The target is the dinitrogenase iron-molybdenum cofactor protein from Actinomycetaceae, possibly a single domain of it.

Target sequence: MKLAIPVTPDGAVDHRWGRAHNVAVVDIADDDTVSSWDVHEVSWDELHDSGTHGAHHARIVRWLRENAVEAVIVNHCGQGMVNTMQKMGLLIVWDADGDAAVCVDAAVPRIREALQGDVAAG

Starting minibinder sequence: SYMSERELREIMEEVRKLQTLALIMVVLKDVALDLAETKEQVREILRREKEGLKKDLGMDGEEVDRAFEEAEKELIAAVEKANQ

Co-folded model of the target and the binder:
Amino acid sequence: MKLAIPVTPDGAVDHRWGRAHNVAVVDIADDDTVSSWDVHEVSWDELHDSGTHGAHHARIVRWLRENAVEAVIVNHCGQGMVNTMQKMGLLIVWDADGDAAVCVDAAVPRIREALQGDVAAG
Amino acid sequence: SYMSERELREIMEEVRKLQTLALIMVVLKDVALDLAETKEQVREILRREKEGLKKDLGMDGEEVDRAFEEAEKELIAAVEKANQ
């Protein structure tokens, strides 16, 4: 399964989702180990103000779809983007802070339970 | 009708692209409804957003044109109803 988490250059959680400069796509193997950690320089901080508001949200939607993201790990997120990600069926893990790798490891069991046990349990 | 493995993969990829476009249109309609008070404003906002998709994301073509035509009709109806 693939997760997205915004990161700072020193590997901490970036508290901004829609204005993040870097977002890691993290692939979690079936045994819950991290099989890849791929940092994308998305430059959403620079792009947020360069075009229309809708195009920026569309940019984020397409990026999430192209990377097959199933869950995002964030500190906080603007309501418009929350609404959008919920309509995409993405799981949102809130209040992530500090070391991003630690946050991913802590979130994996919760995400697995929500996605697998999940659709029927609601 | 019968389809090859390659044709099936191509259809599935097209379905994924259409699903992504549908999600994007949900977002753009929300933006337009927040800003538009008249049908003329709906048309102008959607025109700008369509241009933005092409410029920033390279998204255009018949499917995009139809999606924006449908969004325009839906939003004009919503704005006229809210104003009456």
């Amino acid at each position: 399964m693939k997760l997205a988490i915004p990161v700072t250059p020193d590997g901490a959680v970036d508290h901004r989702w829609g204005r993040a400069h870097n977002v890691a796509v993290v692939d979690i193997a079936d045994d819950d180990t991290v099989s890849s950690w791929d940092v994308h320089e998305v430059s959403w901080d620079e792009l947020h103000d360069s075009g229309t508001h809708g195009a920026h949200h569309a940019r984020i939607v397409r990026w999430l779809r192209e990377n097959a993201v199933e869950a995002v790990i964030v500190n906080h997120c603007g309501q418009g983007m929350v609404n959008t990600m919920q309509k995409m069926g993405l799981l949102i893990v809130w209040d992530a802070d500090g070391d991003a790798a630690v946050c991913v490891d802590a979130a994996v069991p919760r995400i697995r339970e929500a996605l697998q046990g999940d659709v029927a349990a609601g | 009708s019968y389809m090859s493995e390659r044709e099936l993969r191509e259809i599935m990829e097209e379905v994924r692209k259409l699903q992504t476009l549908a999600l994007i249109m949900v977002v753009l309609k929300d933006v337009a409804l927040d800003l538009a008070e008249t049908k003329e404003q709906v048309r102008e906002i959607l025109r700008r957003e369509k241009e933005g998709l092409k410029k920033d994301l390279g998204m255009d073509g018949e499917e995009v044109d139809r999606a924006f035509e449908e969004a325009e009709k839906e939003l004009i109806a919503a704005v006229e109803k809210a104003n009456q």

Every structure and every effect on binding described here comes from computation, not from experiment.

## Candidate 1: D30E/M59Y

In the starting binder, D30 on helix 1 forms a salt bridge with target K87, and the loop residue M59 grazes target R62. Making D30E/M59Y is predicted to weaken binding, so the starting design remains the incumbent.

E30 only brushes target G80 and N83, and Y59 stays peripheral. Binder L23 gains packing on target V61 and K87, but this may not compensate for the lost salt bridge.

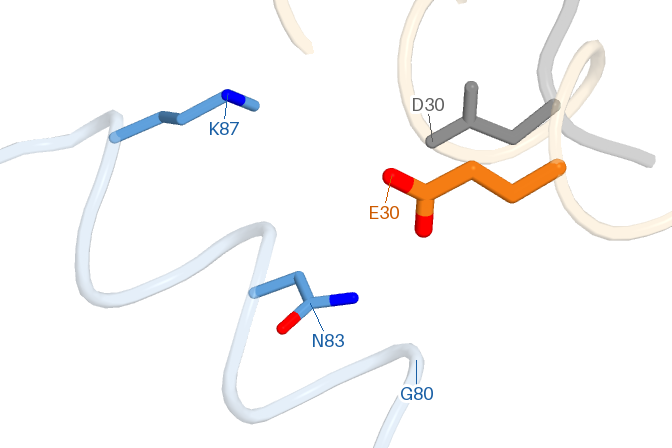
D30E near target G80, N83 and K87, with the old side chain gray, the new one orange and target residues blue. Dashes in these pictures mark polar contacts in a single prediction; only those that persist from model to model count as bonds in the text.

## Candidate 2: T38N/D56E/M59I

Binder D56, on helix 2, pairs with target R59. Of the loop residues, T38 has no stable target contact and M59 skims target R62. The predicted effect of T38N/D56E/M59I on binding is positive, and this candidate becomes the incumbent.

E56 keeps the salt bridge, packs against target G51 and A55, and hydrogen-bonds to the backbone of target T52. With N38 and I59 still marginal, glutamate's longer reach is the likeliest explanation, although it is not tested alone.

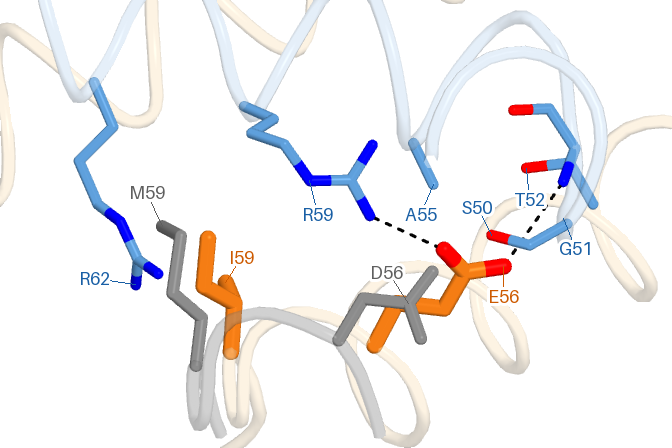
D56E and M59I with target S50, G51, T52, A55, R59 and R62.

## Candidate 3: L23W/L53E/E56M

Binder L23, on helix 1, rests against target V61, R65 and M88. On helix 2, L53 lightly touches target A55 and A58, while E56 holds target R59. The L23W/L53E/E56M variant is expected to lose much of its affinity and is discarded.

No reliable bound arrangement emerges. Tryptophan may crowd the leucine's site, E53 brings charge toward nonpolar alanines, and methionine cannot form a salt bridge.

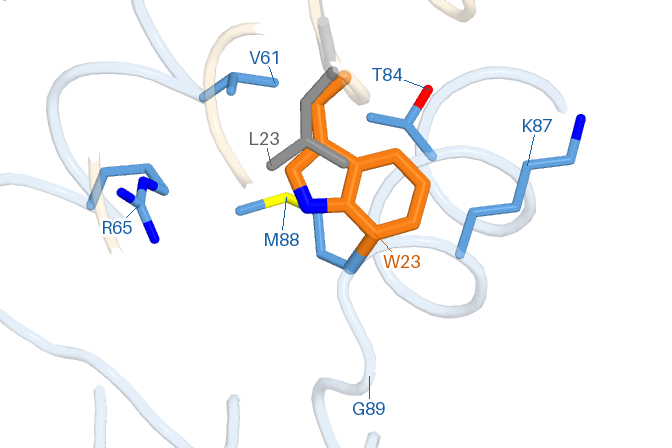
L23W with target V61, R65, T84, K87, M88 and G89.

## Candidate 4: L23E/I24D/E49H

Binder L23 and I24 together cover target A58, V61, R65 and M88. On helix 2, E49 hydrogen-bonds to target T52 and the backbone of target G54. With L23E/I24D/E49H, computed affinity falls sharply, and the incumbent stands.

The model cannot place this binder with confidence. Burying carboxylates against a largely nonpolar patch would carry a heavy desolvation cost, and histidine may not reproduce the glutamate's hydrogen bonds.

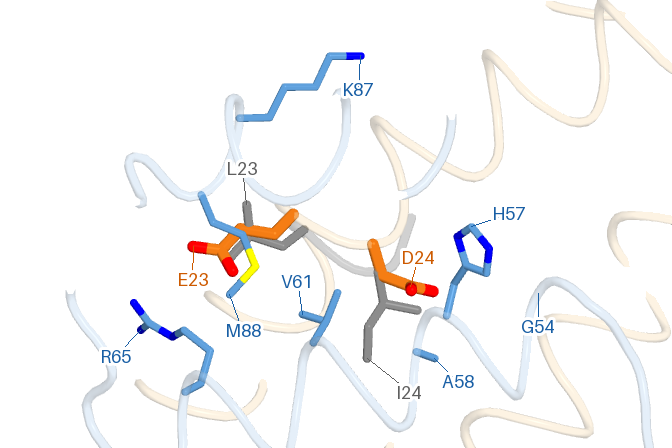
L23E and I24D, laid onto the incumbent's pose, with target G54, H57, A58, V61, R65, K87 and M88.

## Candidate 5: R16K/E49L

Binder R16, on helix 1, lies near the like charge of target R65, and E49 bonds to target T52 and G54. Our model suggests that R16K/E49L hinders recognition of the target, so neither mutation is kept.

K16 just reaches target R65, L49 just reaches target G54, and binder I59 settles against target R62. Since lysine preserves the charge, the loss more plausibly reflects leucine's inability to accept hydrogen bonds.

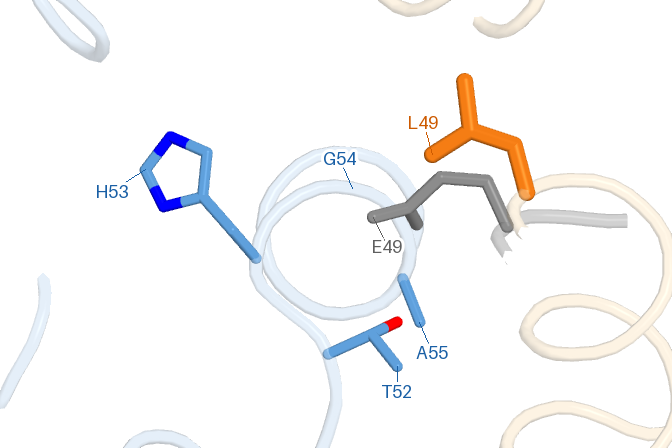
E49L with target T52, H53, G54 and A55.

## Candidate 6: Q19L/V26I/E56D

On binder helix 1, Q19 hydrogen-bonds to target R65 and V26 leans on target K87. Binder E56 spans target G51, T52, A55 and R59. Introducing Q19L/V26I/E56D is predicted to weaken binding greatly, leaving the incumbent in place.

I26 still meets target K87 and binder I59 gains target R62, but L19 forfeits the hydrogen bond and D56 retains only the salt bridge. Charge alone therefore seems insufficient at position 56, though Q19L may share responsibility.

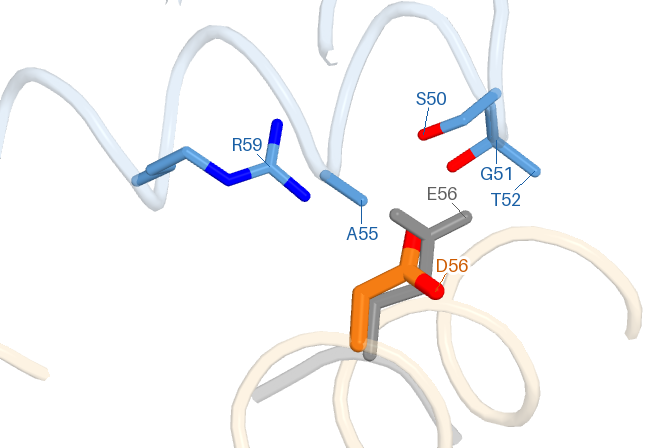
E56D with target S50, G51, T52, A55 and R59.

## Candidate 7: L23N/E49S/E56Q

Binder L23 covers target V61, R65 and M88, while E49 and E56 engage the target from G51 to R59. The modelled effect of L23N/E49S/E56Q on binding is strongly negative, and the candidate is dropped.

Its position on the target is uncertain. Asparagine offers less nonpolar surface, serine is probably too short for the old hydrogen bonds, and glutamine has glutamate's length without its charge.

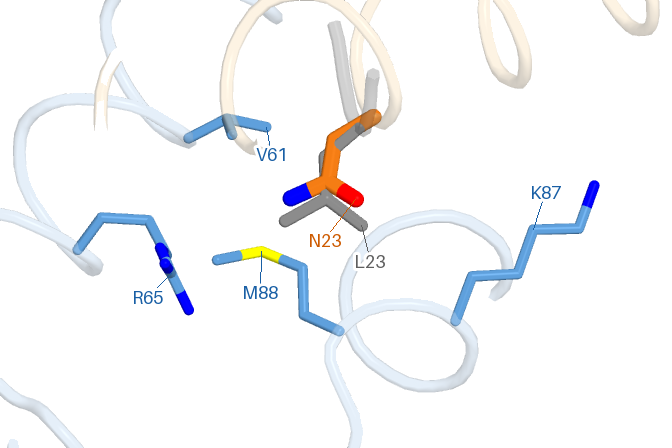
L23N, laid onto the incumbent's pose, with target V61, R65, K87 and M88.

## Candidate 8: K17N/T20I

On binder helix 1, K17 has no lasting target contact, whereas T20 lies against target R62 and hydrogen-bonds to target R65. The K17N/T20I variant gains predicted affinity and takes over as the incumbent.

N17 hydrogen-bonds to target R62, and I20 packs across target A58, V61 and R62. Nearby, binder I24 trades target V61 for G54 and H57, binder V27 trades target T84 for G80, and E49 loses its bond to target T52. Fuller nonpolar coverage and a neutral partner for the arginine could both contribute.

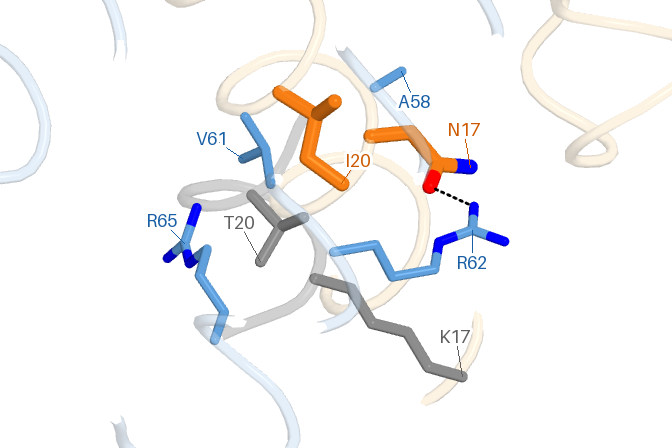
T20I and K17N with target A58, V61, R62 and R65.

## Candidate 9: I24M/L53I/E56I

Binder I24 now sits on target G54, H57 and A58. Binder L53 and E56 both contact target A55, with E56 still paired to target R59. Computed affinity drops steeply for I24M/L53I/E56I, which is not retained.

No dependable complex is obtained. Positions 24 and 53 remain hydrophobic, so suspicion falls on the missing carboxylate, but altered shape against such small target residues could also matter.

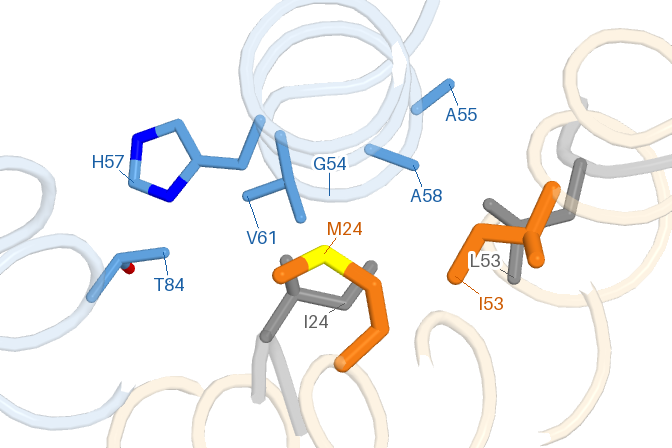
I24M and L53I with target G54, A55, H57, A58, V61 and T84.

## Candidate 10: L28I/E49D/L53H

Binder L28, on helix 1, covers target G54. Binder E49 bonds to the backbone of target H53 and G54, and binder L53 rests on target A55. Our model suggests that L28I/E49D/L53H severely hinders recognition, so the incumbent is unchanged.

The binding geometry is unresolved. All three mutations surround the same exposed backbone, where a shorter acid, shifted branching or a polar ring might each spoil a close fit.

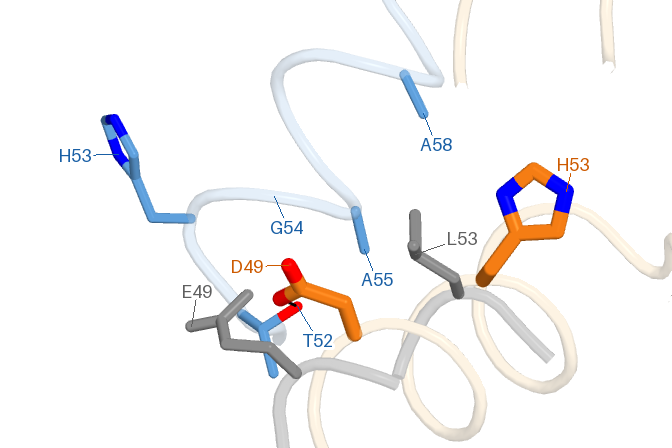
E49D and L53H with target T52, H53, G54, A55 and A58.

## Candidate 11: Q19E/V26P/V31L

Along binder helix 1, Q19 hydrogen-bonds to target R65, V26 now only skims target K87, and V31 contacts target H53. Making Q19E/V26P/V31L is predicted to strengthen binding, and all three mutations pass into the new incumbent.

E19 forms a salt bridge with target R65, the clearest chemical gain. L31 keeps the contact with target H53, and P26 remains marginal. Proline usually strains a helix, and these contacts give no reason to think it helps.

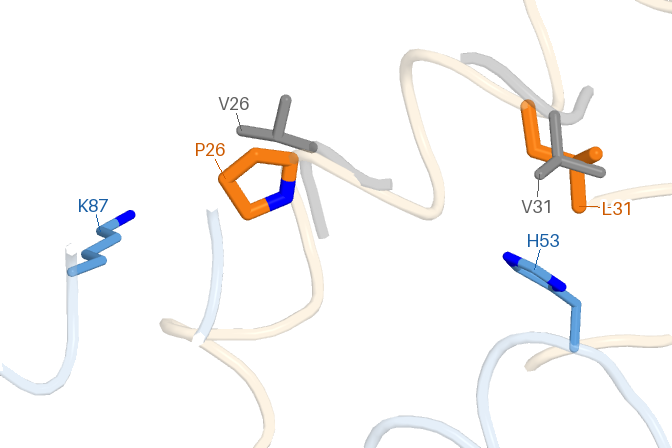
V31L and V26P with target H53 and K87.

## Candidate 12: I24Q/L53N/L57F

Binder I24 covers target G54, H57 and A58, and L53 meets target A55. Binder L57, on helix 2, nestles among target A55, A58, R59 and R62, its backbone bonded to R62. The predicted effect of I24Q/L53N/L57F on binding is markedly negative, and it is set aside.

Q24 hydrogen-bonds to the target G54 backbone but leaves H57 and A58, and N53 scarcely engages. F57 keeps its packing partners without the backbone bond. Despite some new packing elsewhere, binder I20 loses target V61, L28 loses target G54, and A22 loses a backbone bond to target K87. Polar replacements seem to compensate poorly for lost nonpolar coverage.

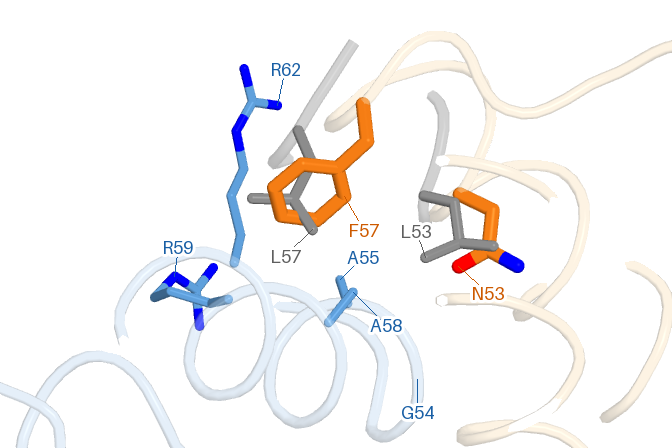
L57F and L53N with target G54, A55, A58, R59 and R62.

## Candidate 13: L23P/R48K/G52A

Binder L23 lies against target K87 and M88. On helix 2, R48 and G52 graze target T52, with G52 also near target A55. The L23P/R48K/G52A variant loses predicted affinity and does not displace the incumbent.

P23 adds target V61 and T84, binder A52 and E49 engage target T52, and K48 stays peripheral. However, the bonds from binder N17 to target R62 and from A22 to target K87 vanish, as does I24's packing on target G54. A further proline may distort helix 1 enough to outweigh the gains.

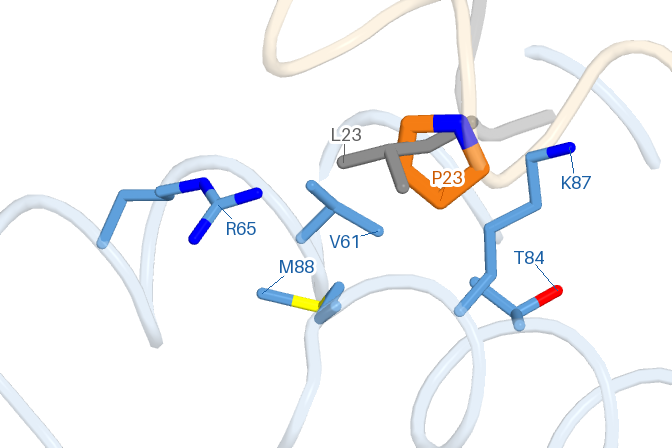
L23P with target V61, R65, T84, K87 and M88.

## Candidate 14: I20T/L57V

Binder I20 and L57 share target A58 and R62, with I20 extending to target V61 and L57 to target A55 and R59. Computed affinity declines with I20T/L57V, so the incumbent holds.

T20 bonds to target R65 but stops packing on R62. V57 keeps its backbone bond yet packs only on target R59, and binder A22 again releases target K87. The smaller side chains probably leave this patch underfilled.

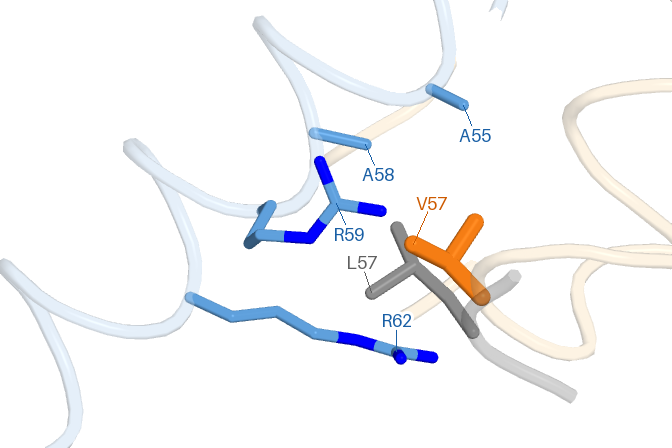
L57V with target A55, A58, R59 and R62.

## Candidate 15: R48L/L57Y/I59E

Binder L57 fills the space beside target A55, A58, R59 and R62, while R48 and I59 only brush target T52 and R62, respectively. Our model suggests that R48L/L57Y/I59E greatly hinders recognition, and it is not carried forward.

Y57 bonds to the backbone of target A58 and R59 but loses packing on A55 and R59 and its backbone bond to R62. L48 stays marginal and E59 finds no stable partner. Binder R16 approaches the like charge of target R62, and A22 loses target K87, suggesting that the ring shifts the interface.

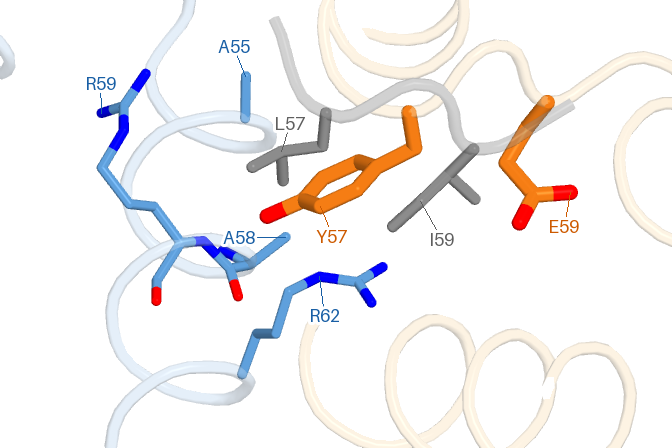
L57Y and I59E with target A55, A58, R59 and R62.

## Candidate 16: L28F/E56L

Binder L28 rests on target G54, and E56 contacts target A55 while pairing with R59. Introducing L28F/E56L is predicted to weaken binding substantially, so the incumbent stays.

F28 still covers target G54, but L56 makes only glancing contacts. Binder I24 loses target G54 and L57 loses target A55. The missing salt bridge is a likely cause, perhaps compounded by phenylalanine wedging the surfaces apart.

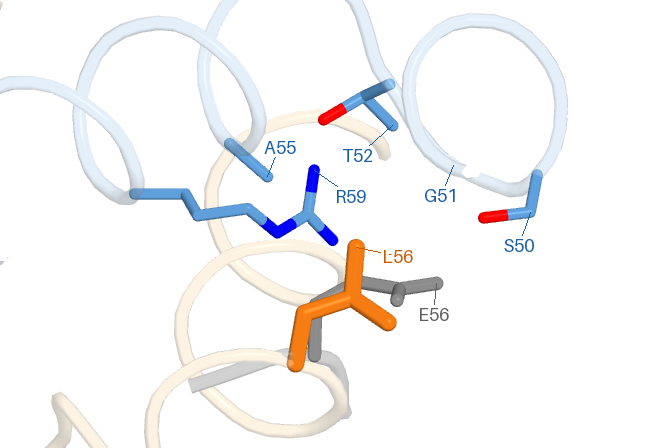
E56L with target S50, G51, T52, A55 and R59.

## What the predictions favor

The best design is candidate 11, which carries K17N/Q19E/T20I/V26P/V31L/T38N/D56E/M59I. Its interface is modelled with confidence, and its predicted binding is far better than that of the starting design.

Final sequence: SYMSERELREIMEEVRNLEILALIMPVLKDLALDLAENKEQVREILRREKEGLKKELGIDGEEVDRAFEEAEKELIAAVEKANQ

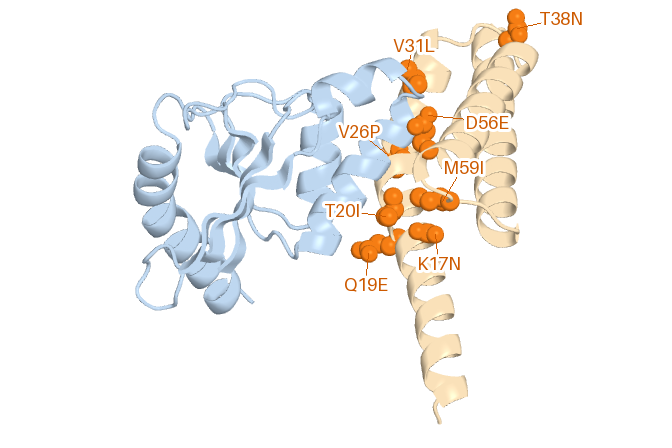
The final complex, with the target pale blue, the binder pale orange and side chains that differ from the start as orange spheres.

The predictions favor closely fitted aliphatic side chains along the target helix from H53 to R62, supplied by binder I20, I24, V27, L28, L31, L53 and L57. Binder L23 extends this surface to target K87 and M88, beside the backbone bond from A22. Leucine appears well sized at position 57, where candidates with valine or aromatic rings all fare worse.

Around this core, the target's arginines favor acidic or neutral polar partners: binder E56 for R59, N17 for R62 and E19 for R65. Binder E49 accepts a hydrogen bond from the backbone at target G54. Every candidate that replaces glutamate at position 49 or 56 loses predicted affinity, even with aspartate.

The changes to avoid are thus shortening or neutralizing those glutamates, putting polar groups or bulky rings into the aliphatic core, and placing proline at position 23. Because mutations always come in groups, these preferences remain inferences, and binder P26, N38 and I59 may simply be passengers.